# Side-chain changes in a minibinder against a CdiA-CT RNase A domain

The starting design was a 67-residue minibinder modelled against a CdiA-CT RNase A domain-containing protein from Clostridia. It lay with its second strand along a target strand and its first helix against a neighbouring patch.

Target sequence: MVDLFADVPEGITLNTLQTIRRNLDQVGLYGGHTLRKHTDIQILALKSRLTKEDIRYATSYWDVEVANAVVSGIMRQFFDSSIAAWLKYKGSDWISLIGQFPQTVGYGFRKGEEKLEENLRKACLVLIKDADADWGFRILTSYPMFEGQERRRG

Starting design: PRELELIPTDPNSTAIAVFHFKDDTTVEELLEYAKFVAKDPDPPIKFPRDEDGRLKYRVGGYFVFIS

Co-folded model of the target and the binder:
């Protein structure tokens, strides 16, 4: 049996996990491209991305307060079940976490459609391991999602 | 890259976690990881592949898809 759960480095110990849990609000959006690509983005910029990039969806959070609340909510929802296990395991460099919210979190377009969707209630948070980060990981990106988008990563 | 997708068996939950692994990670290793996440000592229950051809299992409180 391959040792899938090699010892967590000193910076990712049980105490480190408890400290991260208590400070999840302080794992900020800085770094990655959540703010630049997915927060308060103008409609024409979203359409431009769909034209210029090989992606099926272009979305944005309403504003930075919504983006922060969504990211914090997803981290709290998944910390004990998924994030903690992921931090202990060396073989997975990044994780995608998908949550659903009672309020709309953003807006966006499907490629090839002119209608703006303003009723998005799902969001993705992508975490990546980073030995230089304070807790051994950072937020790579986060964005609102269309229903069914998780099966068509584009 | 190989993906391990965990979806709660609770039909009211939409919480999905997708773990991304190196291409050479085996199905056995992925299922052991799923058991670790699910905190379930029982053997995985295998199902027919899904409509997209992904391997499908049940591990504790999760449906588990491997691609």
């Amino acid at each position: 049996m391959v040792d899938l759960f090699a010892d967590v480095p000193e910076g990712i110990t049980l105490n480190t996990l408890q400290t991260i849990r208590r400070n999840l609000d302080q794992v900020g959006l800085y770094g990655g491209h959540t703010l630049r690509k997915h927060t308060d983005i103008q409609i024409l910029a979203l359409k431009s991305r769909l034209t210029k990039e090989d992606i099926r969806y272009a979305t944005s959070y309403w504003d930075v307060e919504v983006a922060n609340a969504v990211v914090s909510g997803i981290m709290r929802q998944f910390f004990d079940s998924s994030i903690a296990a992921w931090l202990k395991y060396k073989g997975s460099d990044w994780i995608s976490l998908i949550g659903q919210f009672p309020q709309t979190v953003g807006y966006g377009f499907r490629k090839g459609e002119e209608k703006l969707e303003e009723n998005l209630r799902k969001a993705c948070l992508v975490l990546i391991k980073d030995a230089d980060a304070d807790w051994g990981f950072r937020i790579l990106t986060s964005y609102p999602m269309f229903e069914g988008q998780e099966r068509r990563r584009g | 890259p190989r993906e391990l997708e965990l979806i709660p068996t609770d039909p009211n939950s939409t919480a999905i976690a997708v773990f991304h692994f190196k291409d050479d990670t085996t199905v056995e290793e992925l299922l052991e990881y799923a058991k670790f996440v699910a905190k379930d000592p029982d053997p995985p229950i295998k199902f027919p592949r899904d409509e997209d051809g992904r391997l499908k299992y049940r591990v504790g409180g999760y449906f588990v898809f491997i691609s």

Binder residues Ile16, Val18 and His20 formed backbone hydrogen bonds with target Ile98, Ser96 and Trp94, while binder Phe19 nestled against target Ser82, Trp86 and Ile95. From the binder's helix, Tyr33 and Phe36 reached the target's patch of Phe5, Ala85 and Tyr89. All structures and binding outcomes here were computed, and none was measured.

## T14K and Y33F

The first mutant changed binder Thr14, which touched target Gln100, and binder Tyr33, which met target Phe5 and Tyr89 and hydrogen-bonded to the Trp86 backbone. It was predicted to bind far better and became the parent sequence. Lys14 stayed against Gln100, while Phe33 lost the hydrogen bond but added contact with target Ala85. This largely nonpolar patch may prefer a ring without a hydroxyl, although either change could have contributed.

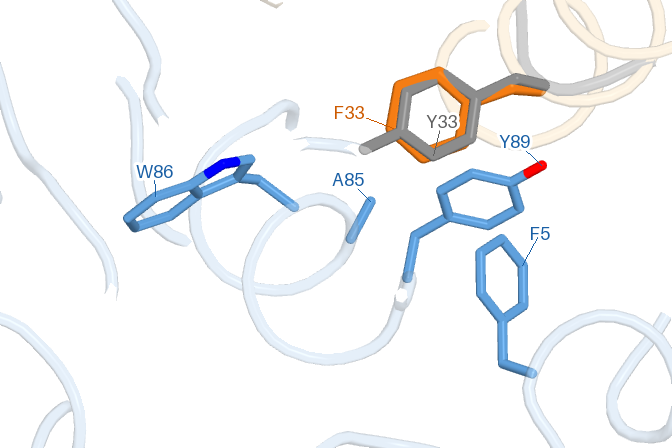
Y33F beside target Phe5, Ala85, Trp86 and Tyr89, with the old side chain gray, the new one orange and target residues blue. Dashes in these pictures mark polar contacts in a single prediction; the text counts only contacts that most of the models share.

## I16R and H20Y

In the parent sequence, Ile16 lay against target Ile98 and Glu150, and His20 touched target Trp94 and Ile95 and hydrogen-bonded to Trp94 and Ser96. Replacing both gave a weaker predicted binder. Arg16 gained a salt bridge with Glu150, but Tyr20 kept only the backbone hydrogen bonds. Losing histidine's side-chain bonds may have outweighed the new charge pair.

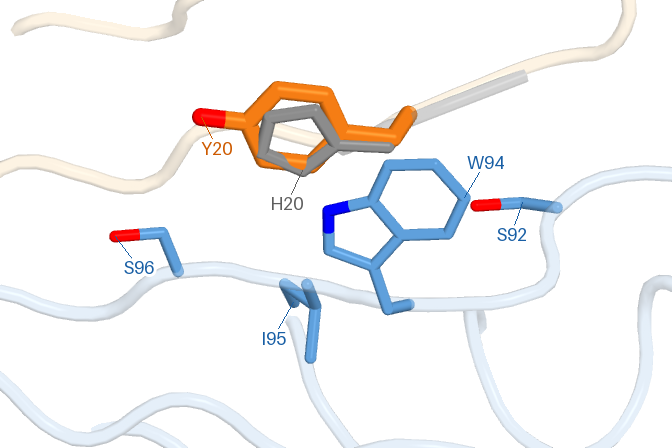
H20Y with target Ser92, Trp94, Ile95 and Ser96.

## A17H and H20E

Binder Ala17 rested on target Phe78, and binder His20 bonded to target Trp94 and Ser96. With both changed, binding was predicted to be far worse. The mutant could not be placed reliably, so no contacts were available to explain the result.

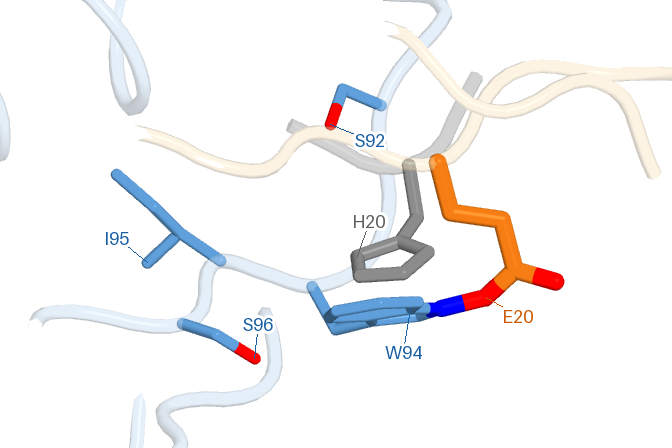
H20E with target Ser92, Trp94, Ile95 and Ser96.

## I16L and R54A

This mutant altered binder Ile16, next to target Ile98 and Glu150, and binder Arg54, a loop residue without a steady partner. It was expected to be a much weaker binder. Leu16 kept the same partners and Ala54 gained none, leaving the loss unexplained by contacts.

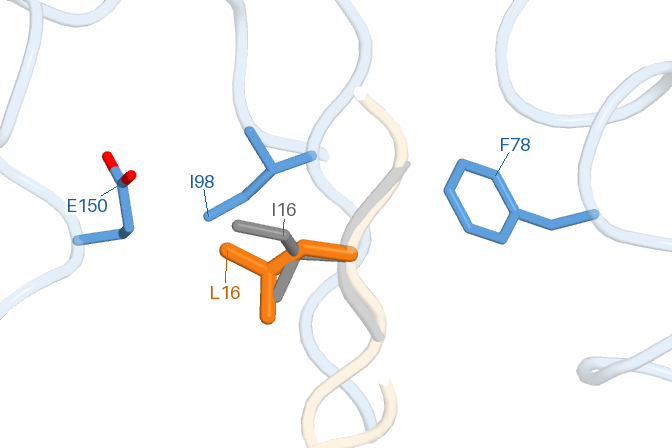
I16L among target Phe78, Ile98 and Glu150.

## A15S and I16M

Binder Ala15 touched target Phe78, just ahead of Ile16's contacts with target Ile98 and Glu150. Changing the pair left predicted binding about the same, and the parent sequence was retained. Ser15 and Met16 preserved those contacts, suggesting some tolerance where the strand begins.

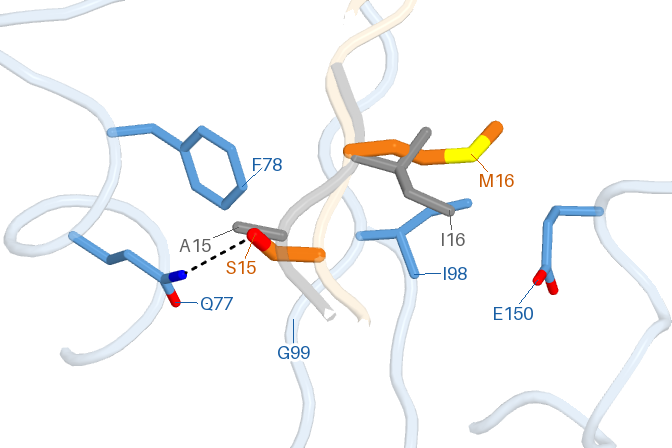
A15S and I16M near target Gln77, Phe78, Ile98 and Glu150.

## K14R and D50L

Two binder loop residues changed next: Lys14, which leaned on target Gln100, and Asp50, which had no lasting target contact. The mutant was predicted to bind about as well and was not kept. Arg14 offered Gln100 a similarly long, positive side chain, and Leu50 remained unengaged, which probably explains the similarity.

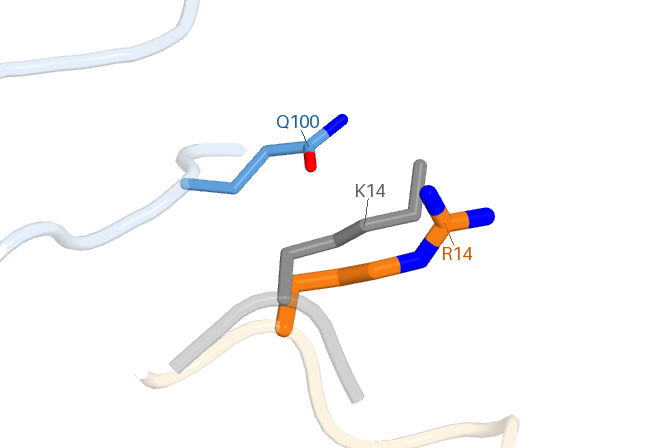
K14R beside target Gln100.

## D52Y

Asp52, in a binder loop, only grazed target Arg151. Tyrosine there made no appreciable difference to predicted binding, so the parent sequence stood. The ring's contact with Arg151 was just as marginal, perhaps too slight to matter.

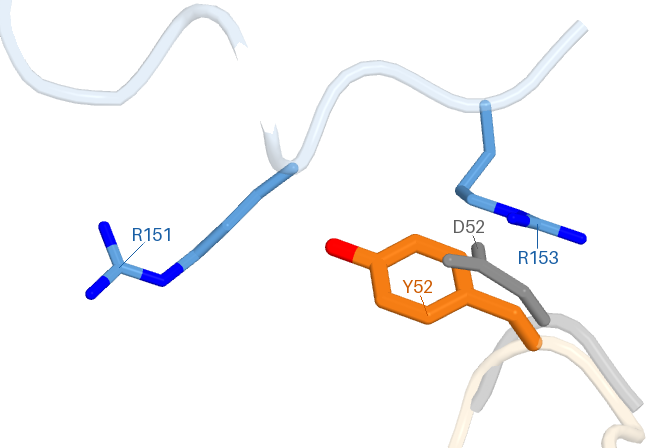
D52Y near target Arg151 and Arg153.

## V18I

Binder Val18 paired through its backbone with target Ser96. The isoleucine mutant was expected to be a stronger binder, and the change was carried forward. Its contacts were unchanged and gave no direct explanation. Isoleucine retains the β-branching that suits a strand, and its extra carbon may have improved local packing.

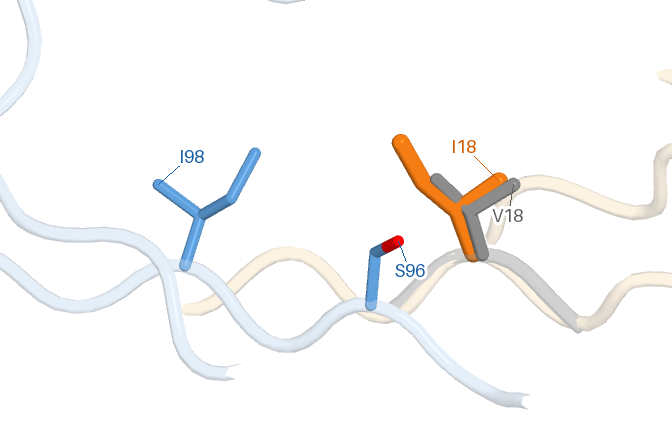
V18I beside target Ser96 and Ile98.

## E29R and F33Y

On the binder's helix, Glu29 had no steady partner, while Phe33 sat against target Ala85 and Tyr89. This mutant was predicted to bind worse than the parent sequence. Arg29 merely brushed target Val2 and Tyr89, and Tyr33 kept Tyr89 but lost Ala85. The restored hydroxyl may have fitted poorly, though the charge reversal could also have been responsible.

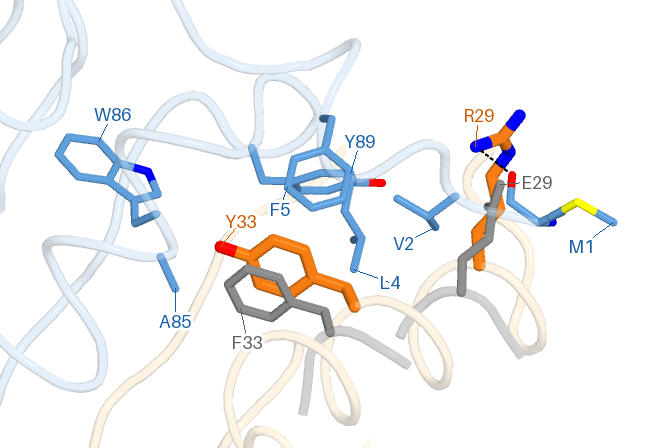
E29R and F33Y near target Val2, Phe5, Ala85 and Tyr89.

## F36Y

Binder Phe36 contacted target Phe5 and Ala85. Adding a hydroxyl left expected binding essentially level, and phenylalanine was retained. Tyr36 met the same residues, suggesting that the ring supplied the useful contact and the hydroxyl was simply accommodated.

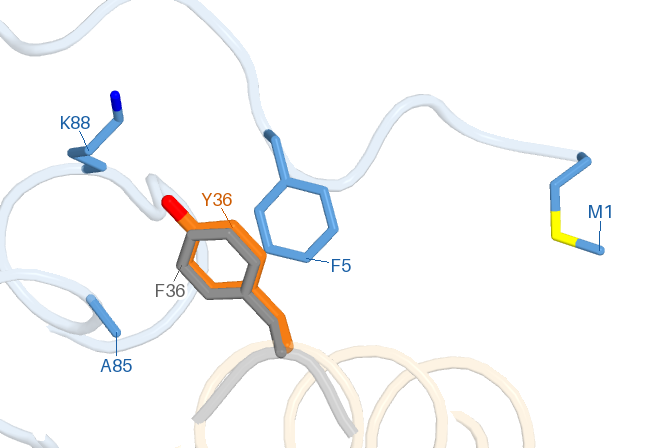
F36Y with target Met1, Phe5, Ala85 and Lys88.

## E29V and E32F

Neither Glu29 nor Glu32 of the binder's helix touched the target consistently. Making both hydrophobic produced a far weaker predicted binder, with no dependable placement on the target. The glutamates may have supported the helix or its polar face, but there were no contacts from which to judge.

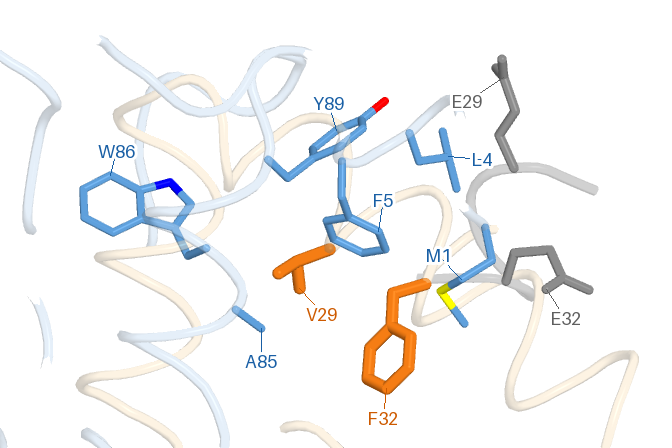
E29V and E32F laid onto the parent sequence's pose, near target Leu4, Phe5, Ala85 and Tyr89.

## F21I and D52Y

Binder Phe21 lay against the target loop at Tyr89, Gly91 and Ser92, while binder Asp52 skimmed target Arg151. The mutant was predicted to bind better, and both changes entered the parent sequence.

Ile21 touched the loop only lightly, and Tyr52 now settled against Arg151. New hydrogen bonds joined binder Lys22 to the target's Lys90 backbone and binder Glu29 to target Tyr89. Because D52Y alone had been neutral in an earlier parent sequence, the gain probably came from F21I or the combination. A smaller residue at 21 may have let nearby side chains approach the loop.

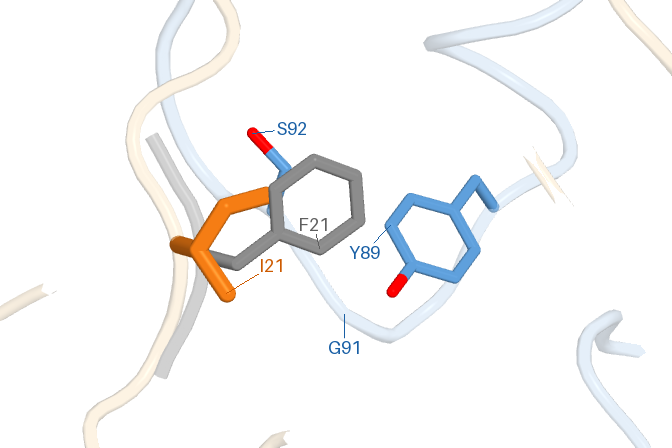
F21I beside target Tyr89, Gly91 and Ser92.

## I21R and F33E

Charged residues replaced binder Ile21, at the edge of the target loop, and binder Phe33, against target Ala85 and Tyr89. Predicted binding fell sharply. Arg21 hydrogen-bonded to the target's Lys90 backbone, but binder Lys22 lost its own bond there, and Glu33 no longer reached Ala85. A carboxylate in the nonpolar patch was plausibly costly, while the arginine may only have traded one bond for another.

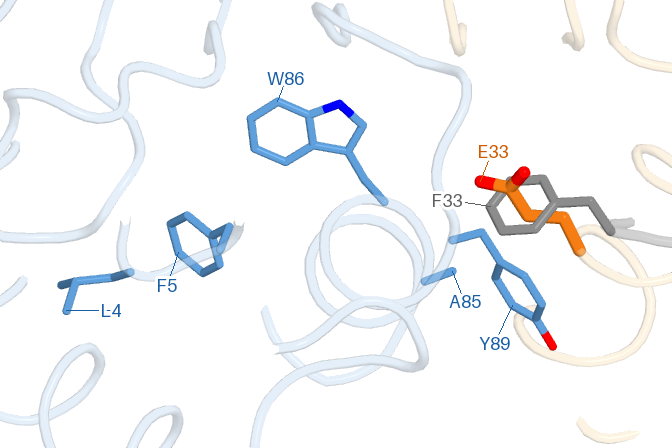
F33E among target Leu4, Phe5, Ala85, Trp86 and Tyr89.

## H20Y and F33Y

Binder His20 touched target Trp94 and Ile95 and bonded to Ser96, while binder Phe33 met target Ala85 and Tyr89. With tyrosine at both positions, the mutant was expected to be a much weaker binder. Tyr20 lost the Ser96 bond and the Ile95 contact. Tyr33 bonded to the backbone of target Ala85 and Trp86, yet binder Lys22 and Glu29 lost their bonds to target Lys90 and Tyr89. The new hydrogen bonds apparently did not repay these losses.

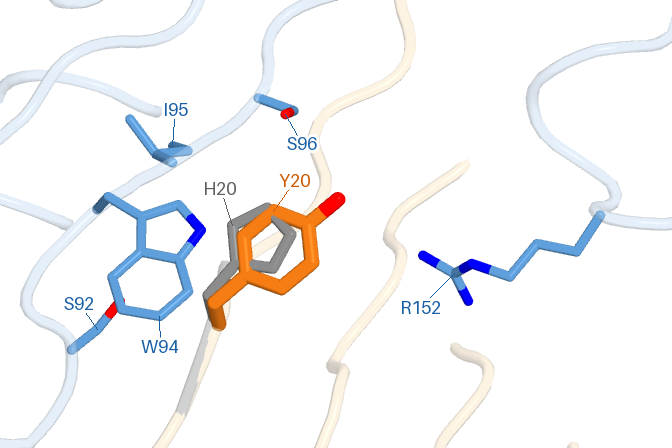
H20Y with target Ser92, Trp94, Ile95, Ser96 and Arg152.

## A17F and F36S

This mutant enlarged binder Ala17, on target Phe78, and shrank binder Phe36, on target Phe5 and Ala85. It was predicted to bind worse. Phe17 added contact with target Ser82, but Ser36 lost Ala85 and scarcely reached Phe5. Removing the helix's ring likely cost more than any gain on the strand, though neither change was tested alone.

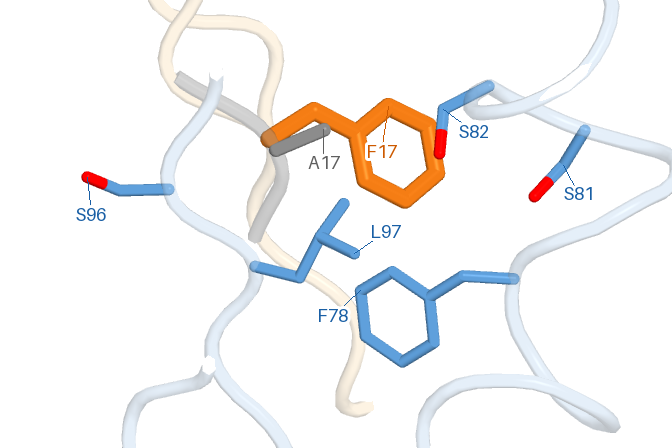
A17F near target Phe78, Ser81, Ser82, Ser96 and Leu97.

## K22D and F33H

Binder Lys22 bonded to the backbone of target Lys90 and Gly91 and formed a salt bridge with Asp93, while binder Phe33 covered target Ala85 and Tyr89. Far worse binding was predicted when both were replaced. Asp22 lost the Lys90 bond and put a negative charge near Asp93. His33 kept both partners, but binder Glu29 lost target Leu4 and Tyr89, and binder Phe36 lost target Phe5. Charge repulsion was a likely cause, possibly compounded by the more polar ring.

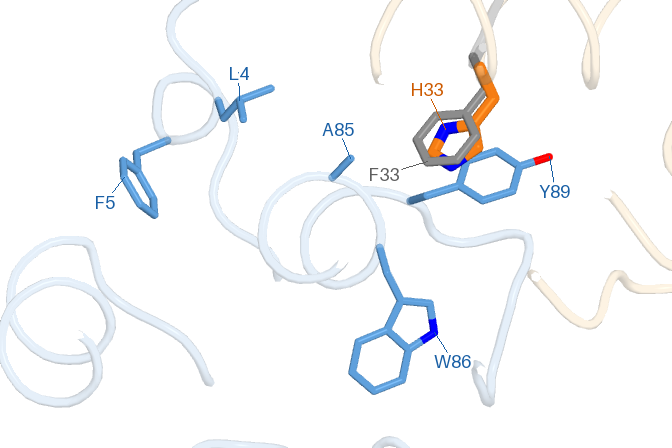
F33H among target Leu4, Phe5, Ala85, Trp86 and Tyr89.

## T14K, V18I, F21I, Y33F and D52Y together

The best design carried these five changes. It had a confidently modelled interface and was predicted to bind far better than the starting design.

Final sequence: PRELELIPTDPNSKAIAIFHIKDDTTVEELLEFAKFVAKDPDPPIKFPRDEYGRLKYRVGGYFVFIS

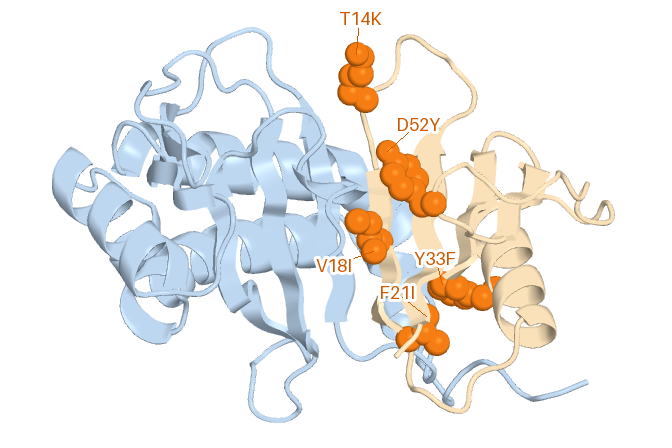
The final complex, with the target pale blue, the binder pale orange and side chains that differ from the start as orange spheres.

The predictions favored a binder strand paired with target Trp94, Ser96 and Ile98, carrying isoleucine at 16 (methionine was tolerated), isoleucine at 18 and a histidine at 20 that could bond to Ser96. Small binder residues at 15 and 17 suited target Phe78, and binder Phe19, never varied, lay against target Trp86 and Ile95. At the target loop, the favored arrangement combined binder Ile21 with a positive Lys22 facing target Asp93. On the binder's helix, it placed phenylalanine at 33 and an aromatic ring at 36 over the nonpolar patch, with Glu29 bonding to target Tyr89.

The predictions disfavored mutants that replaced binder His20, made position 33 more polar, removed the ring at 36, put an acid at 22, made both 29 and 32 hydrophobic, or combined I16L with R54A. Each of these cautions came from paired changes, so the cost of any one change remained uncertain.